# Antibody swaps against phosphoribosyl-ATP pyrophosphatase

Target, phosphoribosyl-ATP pyrophosphatase from Gammaproteobacteria: MNKEITFLINLEKIINERQKNPVDLSYTAQLFKAGKKRIAQKVGEEGVELAIAGATGSRDEIIDESADLLYHLLVLLADQKISLSDISKRLEGRNKKIKQNV

Starting antibody Fv, numbered sequentially along each chain: VH: EVQLQQSGAELVKPGSSVKISCKTSGDISSRLIFNWVKQSHGKSLEWIGNILRGLGYARYNQKFKGKATLTVDKSSSTAYIQLNSLTSEDSAVYYCARTYKITYFSDFTGDIYWGQGTTLTVSS VL: DIVMTQSPASLSASVGDTVTITCRASEFLTGYLTWYQQKQGGSPQLLVYAASNLADAVPSRFSGSGSGTQFSLKINRLQPEDFGTYYCQHLDNYSWAFGGGTKLEIK

Predicted starting complex, target first:
């Protein structure tokens, strides 16, 4: 059982809760209020930071920037009514096709 | 208590360069962000750019690209702004300000800290 | 880039007055709306963060309000020490933007 991976499901729930019950102090709520263009911009910005960390950063810096990107990805998905489960099913389907074509 | 200490006032000639420092006390997290701000006498505050301490990744207001270069020294907890090809238009007070990269799980608490400012005078 | 439009540019008022300064963002903010007071010769001093939260030791006669693109700073029962310049600011991890400032002069 991987409890750390299970936290990504809990994080998705936390993000959905912030969408339903917005407060001005919540960064997540501000992202949803700003809308899809700004959310997409944040995903792009964190993607650049992770790329830099991957090229020249320490292990901890790569972990931090990966977490930042994952968080903003989950916000983008929530804004578009897409779940982590939807993404996982797509990836699993691709993997099964590869095995069948061998 | 968090303190940001900037280097002292500078009086320089046109065409030269200057480097202003900003040293923070306290935690030296890789998540610290240093912002730089210009204020000409009697004028408004202008954002120059920022730099993420951990990665050394800088972002600039388009107006200041080519004029300003932001760097950090992780070992000394010091951020720098270098200003090139100085003219009288660069005469101003330059501030640094420090924040943490905004967290996703807790509310923003207003942890914004300003340095005392550095007066730059470019005079022929 | 987000542009902050602040008004009025200057304001004269008497001790005891109530004044309101406004700030309009060119887009919905992706971060926090912040208000500063700056006295002559000093660094900006935080008054309000996240649109409506008073910073430590700021008197309750100051209040911030607004959301989206429209924001206000209100000062009740204006005191002699309240003169100076006020700035709104968009605060984000990736960029900052300041309003043009409001110079508040006490009659």

Every structure and binding effect here is a computed prediction, not a measurement.

## VH Ser30Arg

I'm tempted to drop this swap. Would that mean missing a better binder?

Result: No, predicted binding is about the same, so the starting design stays. VH Ser30 only grazes the target's Glu61 and Asp64, while arginine forms salt bridges with Asp60 and Asp64. Exposure to water may make these charge pairs worth little.

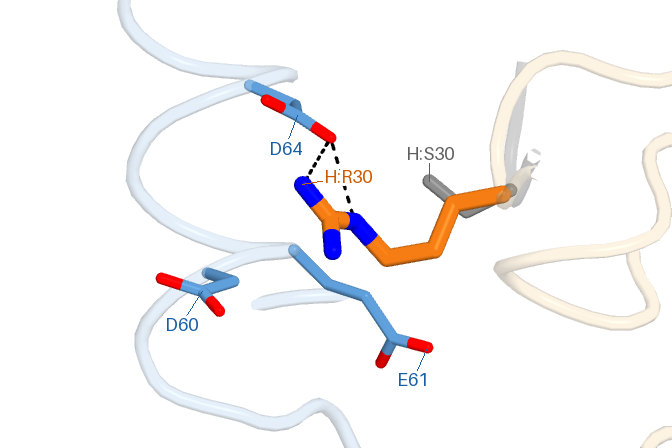
VH Ser30Arg beside target Asp60, Glu61 and Asp64, with the old side chain gray, the new orange and the target blue. Throughout, dashed lines are the polar contacts of just the one model drawn; the description keeps to bonds found in a majority of the models.

## VH Ser30Arg/Leu55Trp/Tyr104Asp

Is this variant a gain or a loss for binding?

Result: A large predicted loss. The variant cannot be placed reliably, so its contacts are unknown. VH Leu55 originally rests against the target's Glu49, Ala53, Glu61 and Glu65, where tryptophan may be too bulky. VH Tyr104 hydrogen-bonds to target Asp68, which aspartate could repel. Ser30Arg was tolerated alone, casting suspicion on the other two.

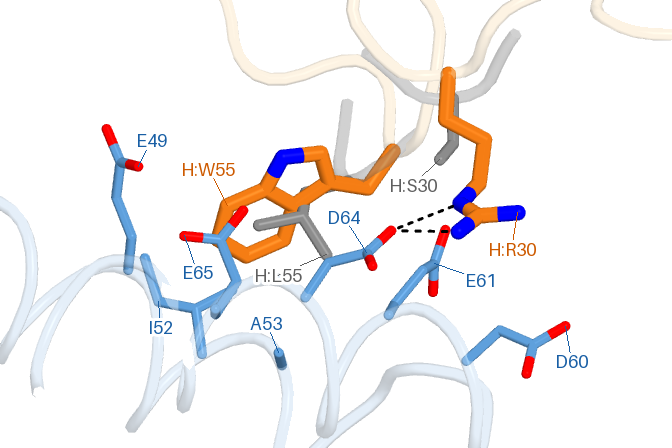
VH Leu55Trp and Ser30Arg, with target residues including Glu49, Ala53, Glu61 and Glu65.

## VH Leu32Asp with VL Thr30Ile/Ala51Val

Is this variant a weaker or stronger partner?

Result: Stronger, the prediction says, and it becomes the running best. In CDR-L1, VL Thr30 meets only the target's Arg38, whereas isoleucine also reaches Tyr27, Leu31, Ala34 and Lys42. VL Val51 newly touches target Leu25, and VH position 32 stays off the interface. Burying more nonpolar surface plausibly helps, though no swap is isolated.

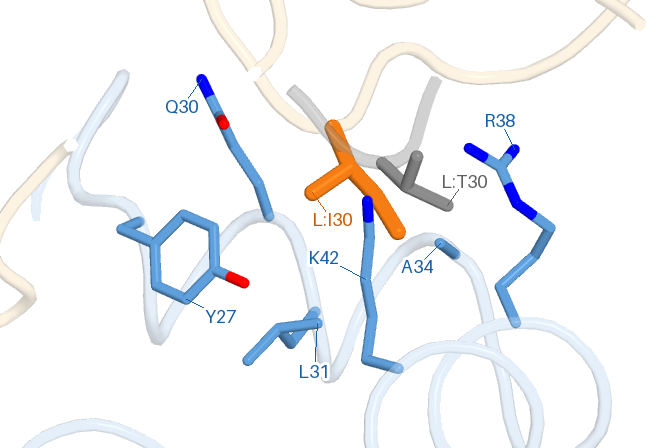
VL Thr30Ile among target Tyr27, Gln30, Leu31, Ala34, Arg38 and Lys42.

## VH Leu55Phe/Lys101Tyr with VL Asp92Ser

Would dropping this variant mean missing a better binder?

Result: No, predicted binding declines. In CDR-H3, VH Lys101 pairs with the target's Glu46, Glu49, Glu65 and Asp68, but uncharged tyrosine merely brushes Asp68. VL Ser92 loses the salt bridge to target Lys42. The antibody shifts, leaving VH Phe55 against target Asp60. Lost charge pairing is a likely cause, but the swaps cannot be separated.

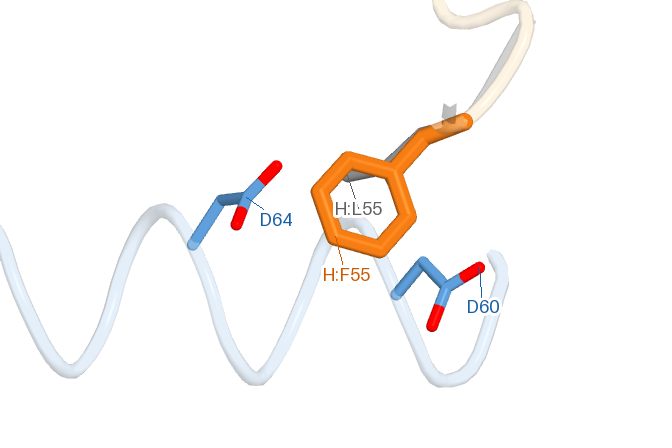
VH Leu55Phe near target Asp60 and Asp64, with the old binder overlaid on the new pose.

## VH Tyr57Met

In your view, is this swap a gain or a loss?

Result: A predicted loss. In CDR-H2, VH Tyr57 lies across the target's Val48, Glu49 and Ile52, and methionine gives up Val48. A broad, rigid ring probably covers this partly hydrophobic patch better than a flexible chain.

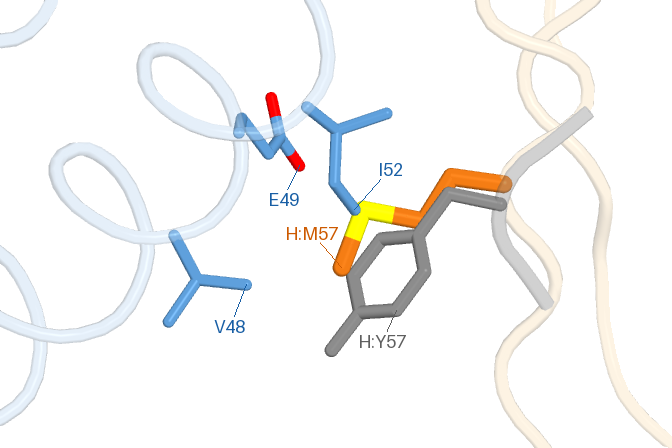
VH Tyr57Met against target Val48, Glu49 and Ile52.

## VH Ser30Asn/Tyr100Pro with VL Tyr32Phe

Does this make a weaker or stronger partner?

Result: Neither, as modelled, so the running best stands. VH Asn30 just skims the target's Glu61, and VH position 100 engages nothing on the target either way. VL Phe32 trades a faint touch on target Tyr27 for faint ones on Leu25 and Gln30. Such marginal positions seem to have little at stake.

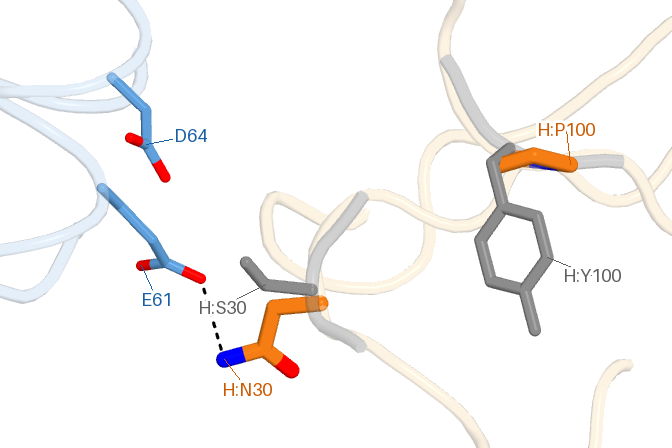
VH Ser30Asn and Tyr100Pro, with target Glu61 and Asp64.

## VH Arg59Gln with VL Asp92Gln/Tyr94Arg

If I drop this variant, do I miss a better binder?

Result: No, it is expected to bind about the same, and is not kept. VH Gln59 loses the salt bridge to the target's Glu49. VL Arg94 supplies one instead, giving up tyrosine's contacts with target Lys42, Glu45 and Glu46. VL Gln92 holds target Lys42 by a hydrogen bond rather than a salt bridge. These exchanges may roughly cancel.

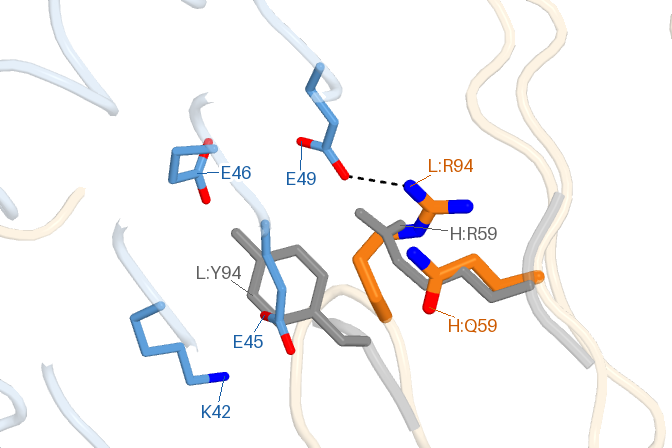
VL Tyr94Arg and VH Arg59Gln near target Lys42, Glu45, Glu46 and Glu49.

## VH Phe108Lys

Would you call this swap a gain or a loss?

Result: A predicted gain, and the new running best. Neither side chain at this CDR-H3 position keeps in touch with the target, and nearby VH Phe105 lets go of target Leu11. The contacts do not explain the gain; loop shape or added positive charge might.

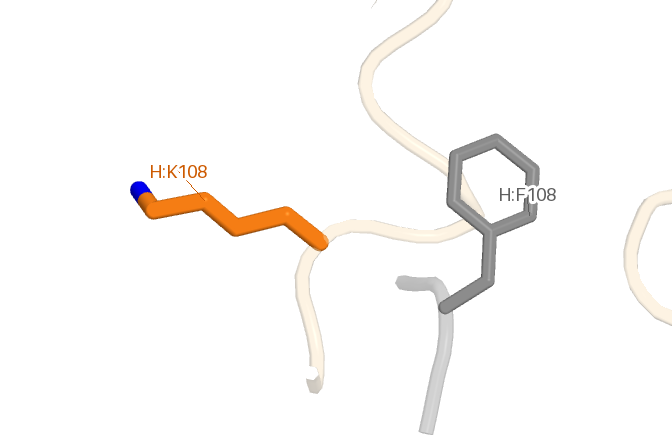
VH Phe108Lys, with the old binder overlaid on the new pose and no target residue close enough to draw.

## VH Tyr104Leu

Is this variant the weaker or the stronger partner?

Result: Neither, by prediction, so tyrosine stays. In the running best, VH Tyr104 sits against the target's Leu11 and Tyr71, and leucine retains only Tyr71. A hydrophobic side chain may be enough here, even without a ring.

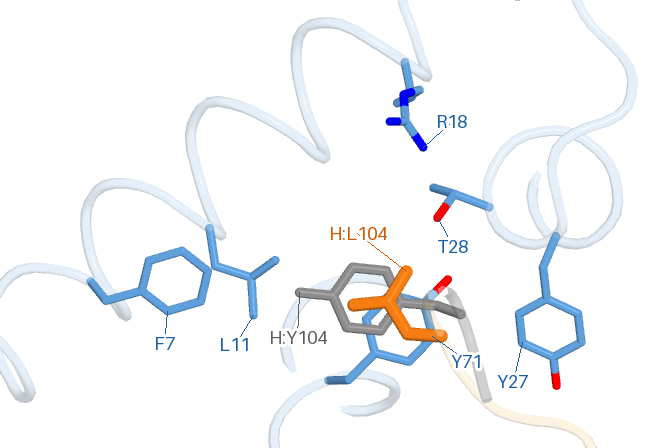
VH Tyr104Leu, with target residues including Leu11, Tyr27 and Tyr71.

## VH Arg31Lys/Leu55Phe with VL Phe28Leu

I'm tempted to drop this one. Would I miss a better binder?

Result: No, modelled binding falls. VH Arg31 bridges the target's Glu65 and Asp68, while lysine keeps only the Asp68 bridge. VH Phe55 gains target Ile52 but leaves Glu49, as do VH Tyr57 and Lys101. VL Leu28 loses target Gln30 and Ala34. A loosened hold on the acidic patch may matter, though any of the swaps could contribute.

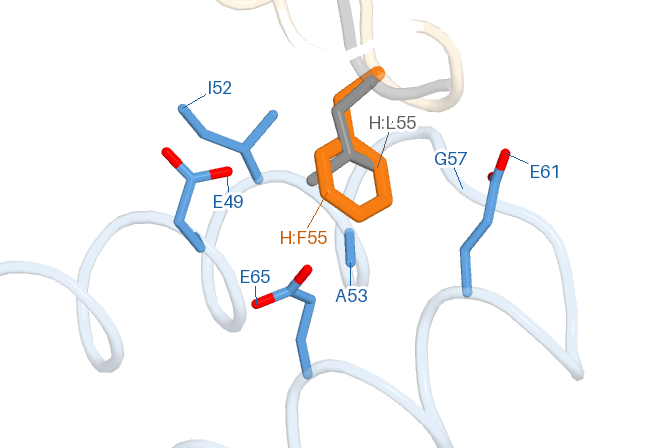
VH Leu55Phe, with target residues including Glu49, Ile52, Ala53 and Glu65.

## VH Phe105Gly

Would you kindly say whether this is a gain or a loss?

Result: A computed gain, carried forward as the running best. VH Phe105 has no lasting hold on the target by now, and glycine adds none. However, VH Thr103 now settles against target Asp68 and hydrogen-bonds to it. Glycine's flexibility, or the ring's removal, may let the loop fit closer.

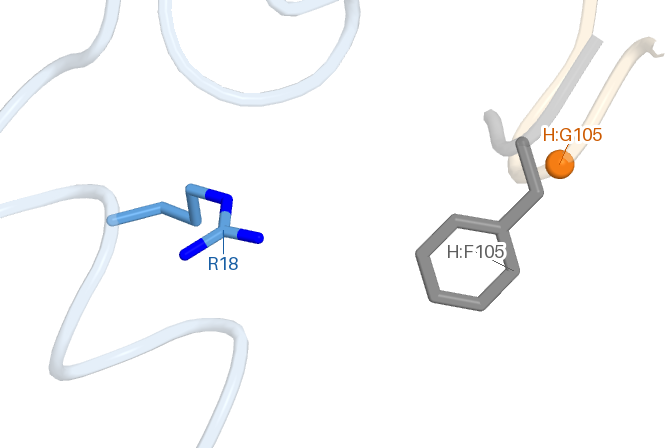
VH Phe105Gly near target Arg18.

## VH Leu52Phe

Does this swap give a weaker or stronger partner?

Result: Neither, the prediction suggests, so leucine stays. VH Leu52 brushes the target's Glu49 and Glu65, while phenylalanine leans more fully on Glu49. VH Arg31 also gains a salt bridge to target Asp64. A nonpolar ring probably earns little beside a carboxylate.

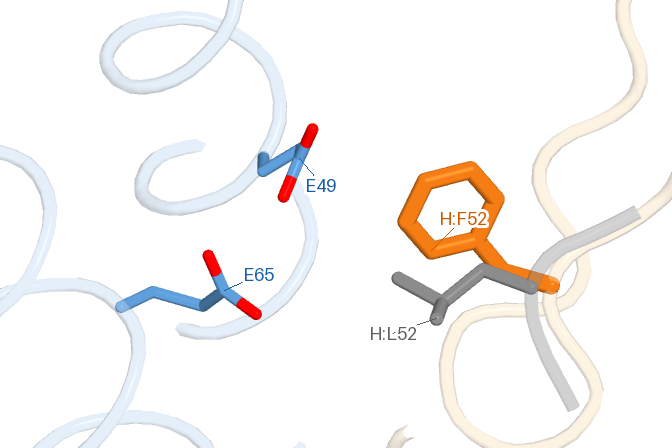
VH Leu52Phe beside target Glu49 and Glu65.

## VH Gly54Lys

Would leaving this swap out cost me a better binder?

Result: No, predicted binding is about level, and glycine stays. VH Lys54 lies along the target's Glu61, which glycine hardly reaches, but forms no salt bridge. Elsewhere, VH Arg31 pairs with target Asp64 while VL Val51 leaves target Leu25. Simply placing a positive charge near an acid seems insufficient.

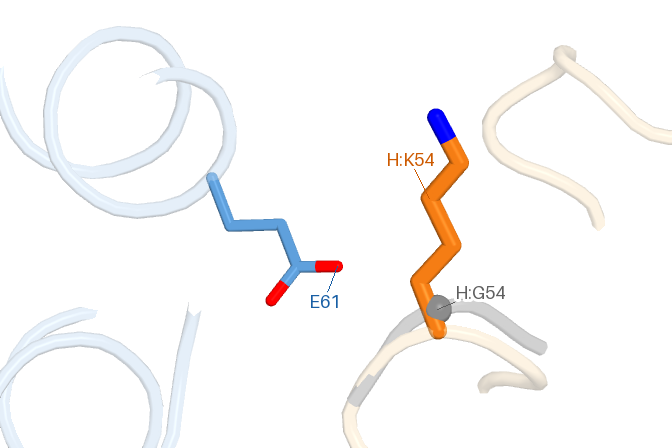
VH Gly54Lys beside target Glu61.

## VH Leu55Tyr/Arg59Gly with VL Ile30Val

Is this combination a gain or a loss?

Result: A modelled loss. VH Tyr55 hydrogen-bonds to the target's Glu65 but leaves Glu49 and Glu61. VH Arg59, by now only grazing target Glu45, has little contact to lose. The shorter VL Val30 keeps target Leu31 and Arg38 but loses Tyr27, Ala34 and Lys42. Poorer fit at either VH 55 or VL 30 could be responsible.

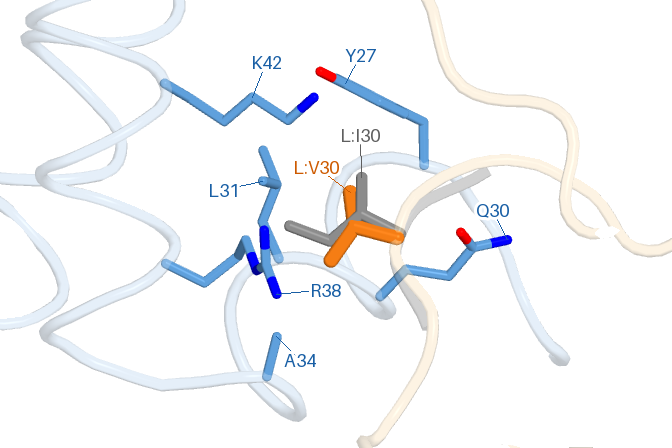
VL Ile30Val among target Tyr27, Gln30, Leu31, Ala34, Arg38 and Lys42.

## VL Phe28Trp/Ile30Gln/Tyr94His

Is this variant a weaker or stronger partner?

Result: Stronger, as predicted, making it the running best. VL Trp28 keeps phenylalanine's place against the target's Lys33 and Ala34. VL Gln30 covers less than isoleucine but touches target Gln30 and Leu31 and hydrogen-bonds to Arg38. VL His94 retains target Glu45 and adds a hydrogen bond to Glu49. VL Asp92 replaces VL Glu27 as target Arg38's salt-bridge partner. Better polar matching may explain the gain, which the swaps share.

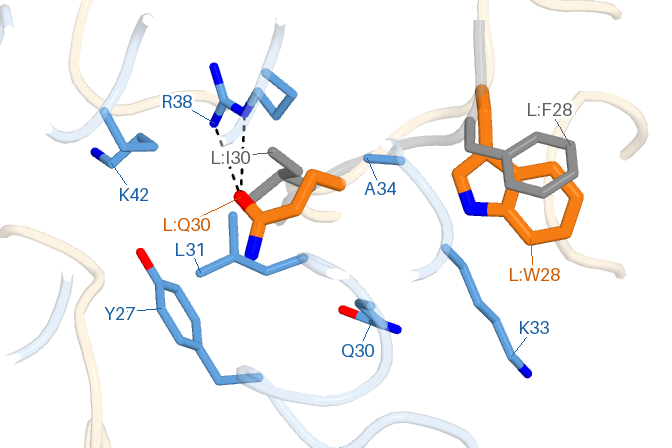
VL Ile30Gln and Phe28Trp, with target residues including Gln30, Leu31, Lys33, Ala34 and Arg38.

## The overall best

The best design carries VH Leu32Asp/Phe105Gly/Phe108Lys and VL Phe28Trp/Thr30Gln/Ala51Val/Tyr94His. It is predicted to bind far better than the start, with a confidently modelled interface.

Its sequence: VH: EVQLQQSGAELVKPGSSVKISCKTSGDISSRDIFNWVKQSHGKSLEWIGNILRGLGYARYNQKFKGKATLTVDKSSSTAYIQLNSLTSEDSAVYYCARTYKITYGSDKTGDIYWGQGTTLTVSS VL: DIVMTQSPASLSASVGDTVTITCRASEWLQGYLTWYQQKQGGSPQLLVYAVSNLADAVPSRFSGSGSGTQFSLKINRLQPEDFGTYYCQHLDNHSWAFGGGTKLEIK

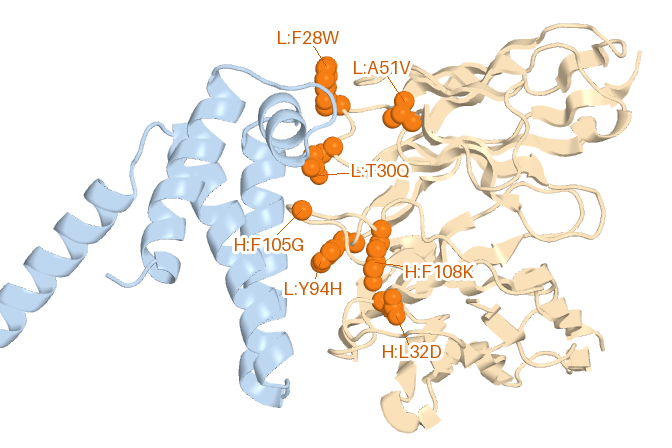
The final complex, with the target pale blue, the binder pale orange and side chains that differ from the start as orange spheres.

## What does this target want from a binder?

The predictions favor positive side chains at VH Arg31 and Lys101, facing the target's acidic Glu46, Glu49, Glu65 and Asp68. Alongside, they favor leucine at VH 55 and an aromatic ring at VH 57, over target Val48, Ile52 and Ala53. In CDR-H3, they favor a hydrophobic VH 104 against target Tyr71, glycine at VH 105 with VH Thr103 bonding to target Asp68, and lysine at VH 108.

On VL, the favored combination has an aromatic residue at 28 against target Lys33 and Ala34, Gln30 and Asp92 engaging target Arg38, and His94 bonding to target Glu49.

The predictions argue against methionine at VH 57. Aromatics at VH 55, tyrosine at VH 101, aspartate at VH 104 and valine at VL 30 also look risky, though each appears only alongside other swaps. Extra positive charge at VH 30 or 54 brings no predicted benefit.